The target is a MarR family protein from Halobacteria: MTEQRESRHDEGATADRATDVLSELGHETDREILMILVAESPLHIMDIARTADRHPITIDQTCARLYEHGQIHPVGRGLYEITDDGKRRIGDDSET

The starting binder is an antibody Fv, its heavy (HC) and light (LC) chains each numbered sequentially: VH: EVQLVQSGAEVKKPGESLKISCKGSGYTFTSYVIGWVRQMPGKGLEWMGDIFPGSGGTTYSEKFKVQVTISADKSISTAYLQWSSLKASDTAMYYCARVNFPPGSFYQWRFDYWGQGTLVTVSS VL: DIVMTQTPLSLSVTPGQPASISCRSSQSVLDFHGIYQLHWYLQKPGQSPQLLIYKASNRASGVPDRFSGSGSGTDFTLKISRVEAEDVGVYYCSQELHPPYTFGQGTKVEIK

Here is the predicted structure of the unmutated complex.
Amino acid sequence: MTEQRESRHDEGATADRATDVLSELGHETDREILMILVAESPLHIMDIARTADRHPITIDQTCARLYEHGQIHPVGRGLYEITDDGKRRIGDDSET
Amino acid sequence: EVQLVQSGAEVKKPGESLKISCKGSGYTFTSYVIGWVRQMPGKGLEWMGDIFPGSGGTTYSEKFKVQVTISADKSISTAYLQWSSLKASDTAMYYCARVNFPPGSFYQWRFDYWGQGTLVTVSS
Amino acid sequence: DIVMTQTPLSLSVTPGQPASISCRSSQSVLDFHGIYQLHWYLQKPGQSPQLLIYKASNRASGVPDRFSGSGSGTDFTLKISRVEAEDVGVYYCSQELHPPYTFGQGTKVEIK
Repeated sequence: MTEQRESRHDEGATADRATDVLSELGHETDREILMILVAESPLHIMDIARTADRHPITIDQTCARLYEHGQIHPVGRGLYEITDDGKRRIGDDSET
Repeated sequence: EVQLVQSGAEVKKPGESLKISCKGSGYTFTSYVIGWVRQMPGKGLEWMGDIFPGSGGTTYSEKFKVQVTISADKSISTAYLQWSSLKASDTAMYYCARVNFPPGSFYQWRFDYWGQGTLVTVSS
Repeated sequence: DIVMTQTPLSLSVTPGQPASISCRSSQSVLDFHGIYQLHWYLQKPGQSPQLLIYKASNRASGVPDRFSGSGSGTDFTLKISRVEAEDVGVYYCSQELHPPYTFGQGTKVEIK
């Protein structure tokens, strides 16, 4: 992630340590996107936005975060697939 | 420094198979998309397809989807373009190129580094 | 498929004079961030293509400021304010928003 980190290294890392309120909002969108991708993968970012009924900018930003955390990965331009780590995160949240 | 080094020129006959390579260095190979671009003699550039080596996931142009296979071996940082049965019309220069990964968006991509090209000649 | 149409296809320029290349897309290449996913590549004689301009108007690293890109809607322009001998080659516009990603036919720039 050398090129991406070089462009974002100071801002992105600091922003990720935002308040509990921002963390809760991000967690909700994270979960929603992961659930969509568990049900149907791979999906284009515009299809994710449509399914989630959320603004495409929000989906794009959330996908960037999920990729940084290893929970999704691109399989083409704008096309994403959930990883095993992403599935584990959803499984932990929903296991009985 | 980022480099994409392709395998050498090939001279083949129709019906033969071929697998050409593109080795990436100077960056985390599994974190960037590699695309393949064809340039027929005296013609322009045509996108053939992409691969994300981290997952092996591929996206093809419909024109090329049944003609070639795109793959990667992440243990040696190498992407491949492969034909099972070459035709004379496959004579072309083939480039691999890395897709730039802009910060804050995975939707805004472009080719930032290109391999030197592999000339494939298919003739009787 | 989005067709990218370049004009002219060939351009002979006296050194030091300006050059202008048009690129038109058959459909919008504006993404949902309001950014044109239209790029320009230069292929010098005997070389691989290299990124010249990205997102319609941004110069790639190391590209001299005599190169500029502009445009809106479906009409885009690459300008070279003063053509130099090293600028000889084929210029391609591309759209990389909607698969299949497509290139223009190329504009060959030569020195008179």

All structures and changes in binding described here are computed predictions, not laboratory measurements.

The first variant carries HC Arg110→Tyr, at a CDR-H3 position that only grazes target Arg77. The predicted outcome for binding is no real change. Tyrosine stays just as marginal to Arg77, which probably explains why two such different side chains fare alike. The starting binder remains the working design.

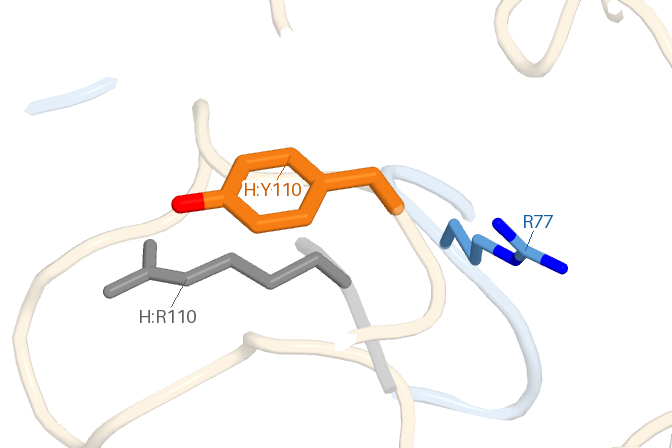
HC Arg110→Tyr beside target Arg77, with the old side chain in gray, the new one in orange and the target in blue. In every panel, a dashed line is a polar contact in that particular model; a bond that most other predictions lack is treated as absent in the text.

HC Pro103→Val, at a CDR-H3 residue with no steady target contact, makes predicted binding no different. Valine reaches target Pro74, but LC Phe32 loses target Ile45 and Asp60, so gains and losses may cancel. Proline stays.

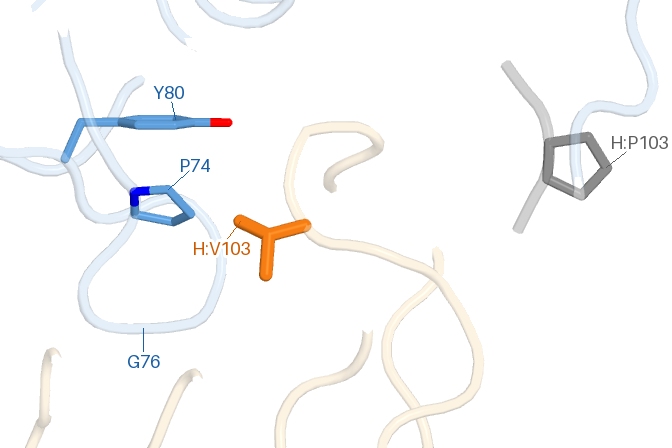
HC Pro103→Val near target Pro74, Gly76 and Tyr80, with the old binder laid onto the new pose.

Given HC Pro103→Leu at the same site, modelled binding stays level. Leucine rests against target Tyr67, yet is not kept. An extra hydrophobic contact from this position appears to add little.

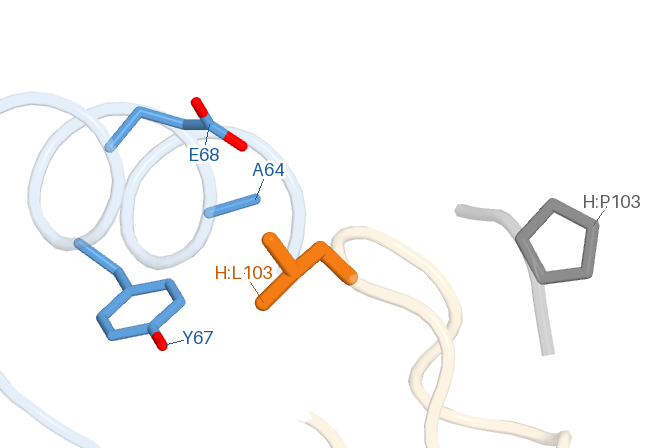
HC Pro103→Leu near target Ala64, Tyr67 and Glu68, with the old binder laid onto the new pose.

HC Phe106→Tyr adds a hydroxyl to a CDR-H3 ring that lies against target Tyr67 and Tyr80. It seems to leave predicted affinity intact. The new ring meets target Asp60 instead, apparently an even exchange, and the working design keeps phenylalanine.

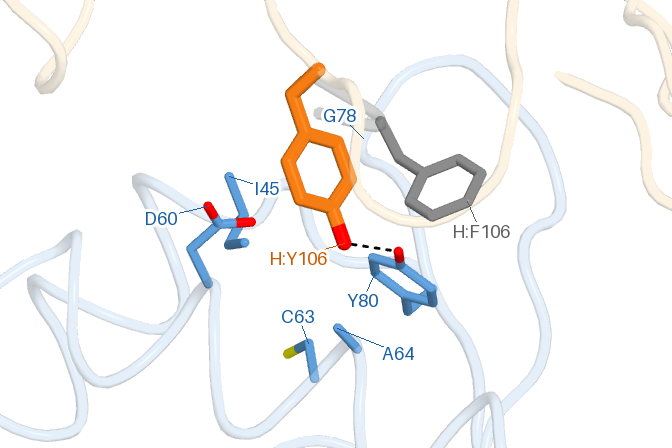
HC Phe106→Tyr among target Ile45, Asp60 and Tyr80, with the old binder laid onto the new pose.

In CDR-H1, HC Val33→Met replaces a short, branched residue that has no lasting contact with the target. The predicted outcome is a large improvement in binding. Methionine packs against target Gly76 and Arg77, while HC Phe106 gains target Ile45 and HC Phe52 loses target Val75. The longer, flexible side chain probably fills space that valine cannot reach. This variant becomes the working design.

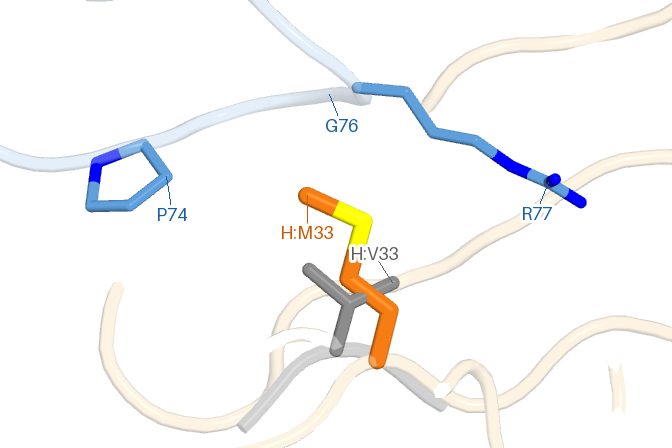
HC Val33→Met with target Pro74, Gly76 and Arg77.

LC Tyr101→Ala removes a CDR-L3 ring that leans on target Arg77. The substitution makes predicted binding weaker. Alanine hardly reaches the arginine, suggesting that the broad aromatic surface helps hold that long side chain. Tyrosine is retained.

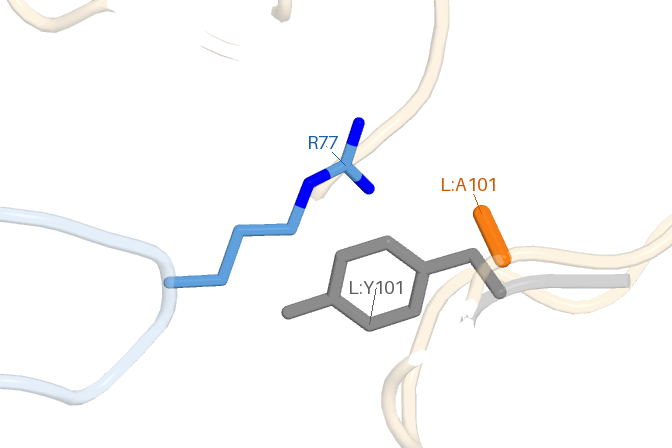
LC Tyr101→Ala with target Arg77.

LC Phe32→Asp alters a CDR-L1 residue that spans target Ile45, Met46, Pro56, Ile57 and Asp60. Computed binding drops sharply. Aspartate keeps only the Met46 contact. A small, charged group is likely a poor match for this mostly hydrophobic patch, and Asp60 may repel it. Phenylalanine stays.

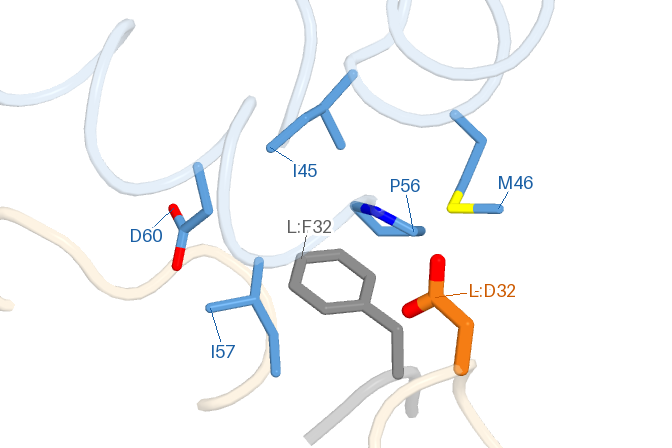
LC Phe32→Asp with target Ile45, Met46, Pro56, Ile57 and Asp60.

HC Met33→Gln puts a polar side chain of similar length where methionine meets target Gly76 and Arg77. It seems to diminish predicted affinity. Glutamine holds on to Gly76 but loses Arg77. Taken with valine, this suggests that the position needs both reach and nonpolar character, and methionine remains.

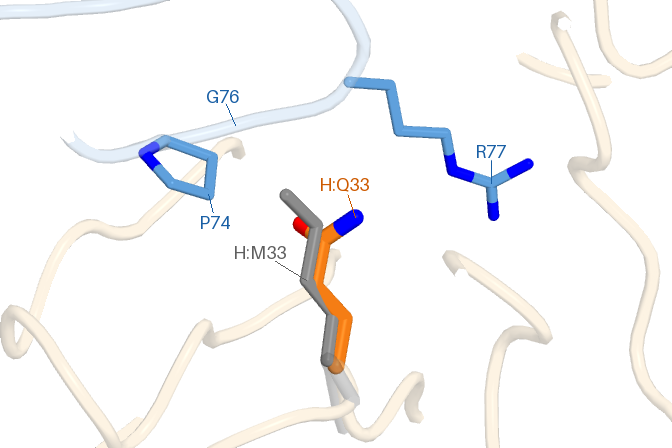
HC Met33→Gln with target Pro74, Gly76 and Arg77.

The next substitution is HC Phe111→Asp, at a CDR-H3 residue that only brushes target Arg77 in the working design. The outcome is a steep decline in predicted binding. Aspartate makes no steady target contact, and its neighbours rearrange: HC Trp109 leaves target Arg77 and Gly78, and HC Phe101 shifts from target Pro74 to Arg77. The phenylalanine, which is kept, probably supports the shape of the loop. A residue can thus matter while scarcely touching the target.

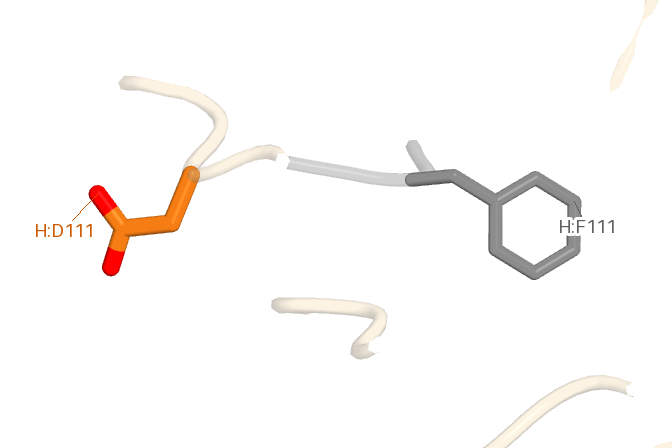
HC Phe111→Asp, with the old binder laid onto the new pose and no target residue close enough to be drawn.

LC His33→Tyr changes a CDR-L1 residue that sits against target Ile57 and hydrogen-bonds to target Asp60. It makes modelled binding stronger. Tyrosine preserves both interactions and also packs against Asp60, while HC Tyr107 takes over target Ile45 from HC Phe106. The larger ring probably covers more of the target helix without sacrificing the polar contact. The substitution joins HC Met33 in the working design.

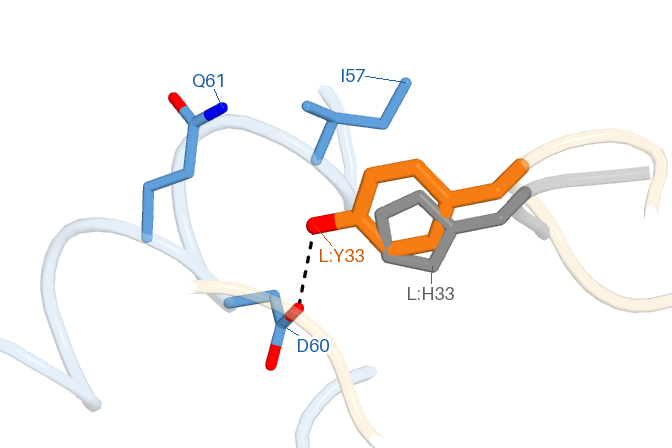
LC His33→Tyr with target Ile57, Asp60 and Gln61.

HC Trp109→Gly removes a bulky CDR-H3 side chain that rests on target Arg77 and Gly78. Predicted binding rises. The glycine backbone hydrogen-bonds to Arg77, HC Ser105 gains a hydrogen bond to target Asp60, and HC Phe106 meets target Tyr67. HC Met33 also replaces HC Phe101 against target Pro74. Less bulk and more backbone freedom may let the loop settle into a closer fit, outweighing the lost packing. Glycine is carried forward.

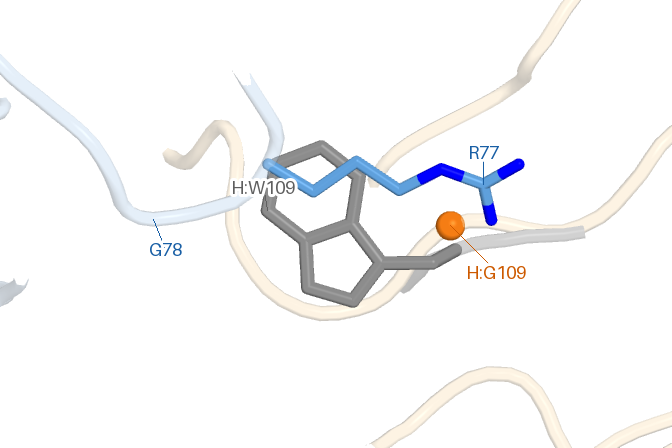
HC Trp109→Gly with target Arg77 and Gly78.

HC Ser105→Lys replaces the serine that now hydrogen-bonds to target Asp60. It seems to leave computed affinity much as it was. Lysine forms a salt bridge with Asp60 and touches target Ala64, but the cost of ordering a flexible, charged side chain and stripping away its water may offset the gain. Serine stays.

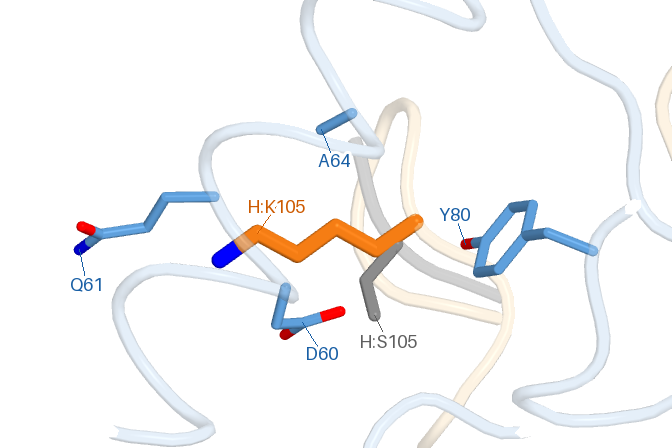
HC Ser105→Lys with target Asp60, Gln61, Ala64 and Tyr80.

Another variant carries LC Tyr101→Glu, exchanging the ring beside target Arg77 for an acid. The predicted outcome is a decline in binding. Glutamate still lies against Arg77 and even forms a salt bridge with it, while HC Met33 loses target Pro74. Since HC Asp50 and LC Glu96 already pair with this arginine, a further acid may crowd like charges together. As with alanine, the ring appears to be missed, and tyrosine is kept.

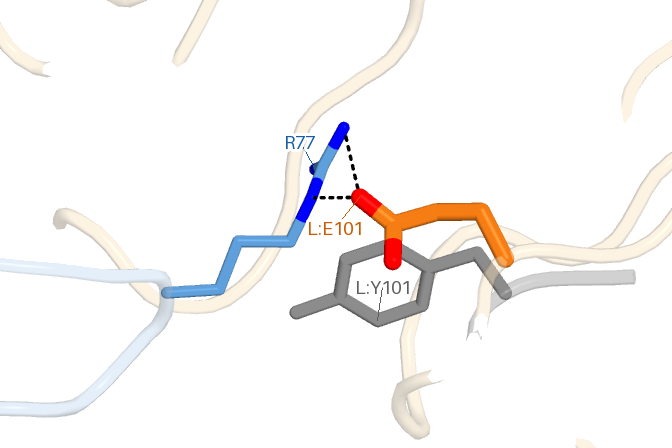
LC Tyr101→Glu with target Arg77.

HC Tyr107→Ser shortens a CDR-H3 residue that covers target His44 and Ile45. It makes predicted binding weaker. Serine only skims target Ile45, Asp60, Arg77 and Gly78; in addition, HC Met33 loses target Pro74 and HC Phe101 loses Arg77. The ring likely provides both direct packing and support for nearby contacts, and it stays in the working design.

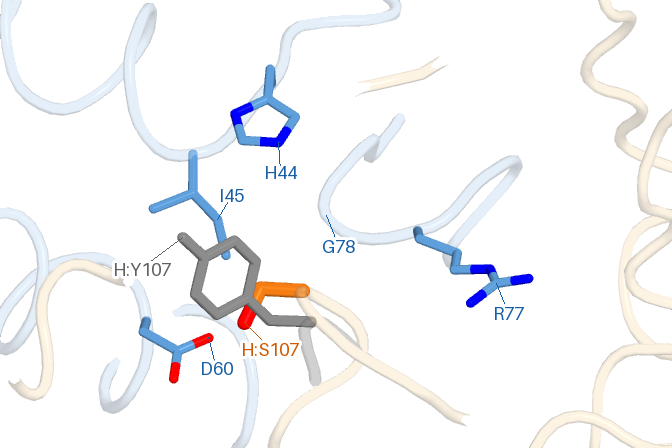
HC Tyr107→Ser with target His44, Ile45, Asp60, Arg77 and Gly78.

With HC Thr58→Ile, at a CDR-H2 residue just within reach of target Val75, modelled binding holds level. A hydrogen bond appears between the backbones of the two residues, but brings no evident benefit, and the contacts do not explain why. Threonine is retained.

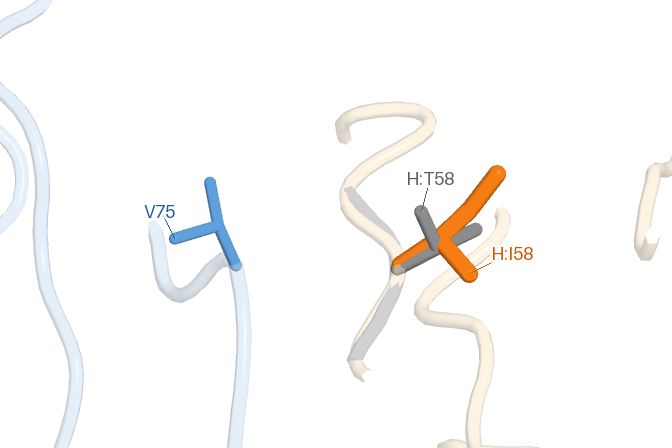
HC Thr58→Ile with target Val75.

HC Phe52→Met swaps a CDR-H2 ring that touches target Tyr67 and Pro74 for a flexible chain. Predicted affinity seems essentially unaffected. Methionine keeps Pro74 and gives up Tyr67, so a nonpolar contact with the proline may be enough here. The working design keeps phenylalanine.

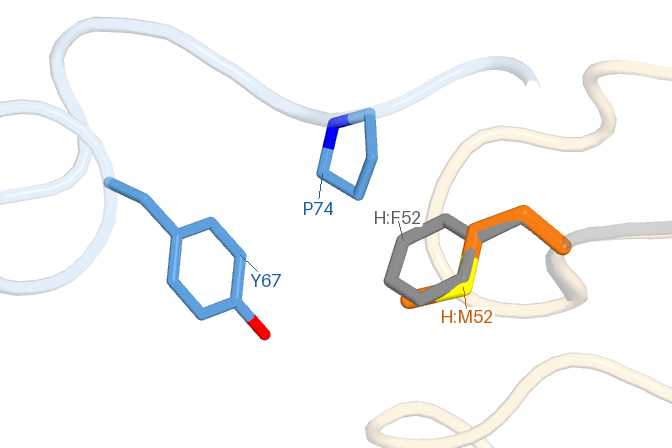
HC Phe52→Met with target Tyr67 and Pro74, the old binder laid onto the new pose.

HC Gly57→Ile adds a branched side chain where CDR-H2 passes lightly by target Val75. The outcome is a large decline in predicted binding. Isoleucine packs against Val75 and no contact is lost, so the contacts alone do not account for this. Glycine may allow a backbone conformation that isoleucine adopts poorly. The substitution is not kept.

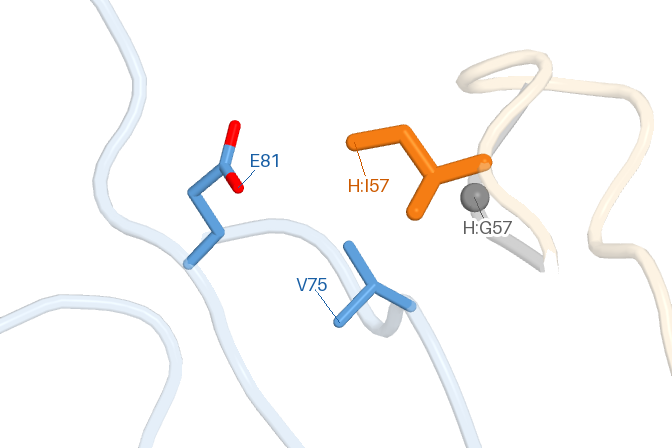
HC Gly57→Ile with target Val75 and Glu81.

The best design overall combines HC Val33→Met, LC His33→Tyr and HC Trp109→Gly. It is predicted to bind far better than the starting binder, and its interface is modelled with confidence.

Its sequence is: VH: EVQLVQSGAEVKKPGESLKISCKGSGYTFTSYMIGWVRQMPGKGLEWMGDIFPGSGGTTYSEKFKVQVTISADKSISTAYLQWSSLKASDTAMYYCARVNFPPGSFYQGRFDYWGQGTLVTVSS VL: DIVMTQTPLSLSVTPGQPASISCRSSQSVLDFYGIYQLHWYLQKPGQSPQLLIYKASNRASGVPDRFSGSGSGTDFTLKISRVEAEDVGVYYCSQELHPPYTFGQGTKVEIK

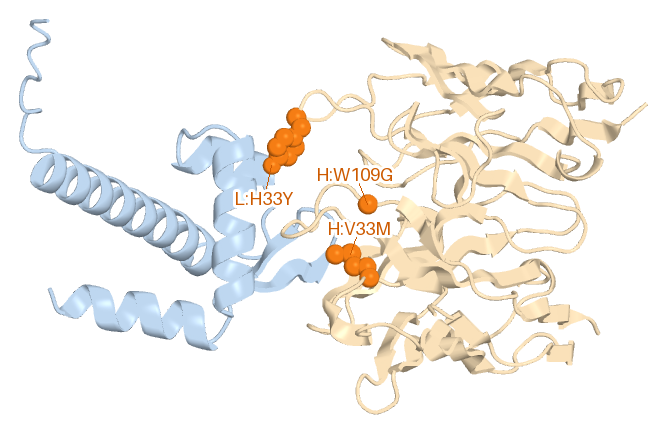
The whole final complex, with the target in pale blue, the binder in pale orange and the side chains that differ from the start as orange spheres.

Against this target, the predictions favor a binder that surrounds Arg77 with both charge and packing. HC Asp50 and LC Glu96 supply salt bridges, the HC Gly109 backbone adds a hydrogen bond, and HC Met33, HC Val99, HC Phe101 and LC Tyr101 line the site. Of the residues tried, a long nonpolar one does best at HC 33, an aromatic one at LC 101 and glycine at HC 109.

The target's helical surface favors aromatic rings: LC Phe32 on the patch formed by Ile45, Met46, Pro56 and Ile57, HC Tyr107 over His44 and Ile45, and LC Tyr33 with its hydrogen bond to Asp60. HC Phe52 and HC Phe106 cover target Tyr67 and Pro74, and each tolerates the conservative substitution tried.

The predictions argue against trading the rings at LC 32, LC 101 or HC 107 for small side chains, and against putting an acid on the hydrophobic patch or another beside target Arg77. They also favor preserving HC Phe111 and HC Gly57, which probably shape their loops. A new contact, even a salt bridge, is not enough by itself to improve predicted binding.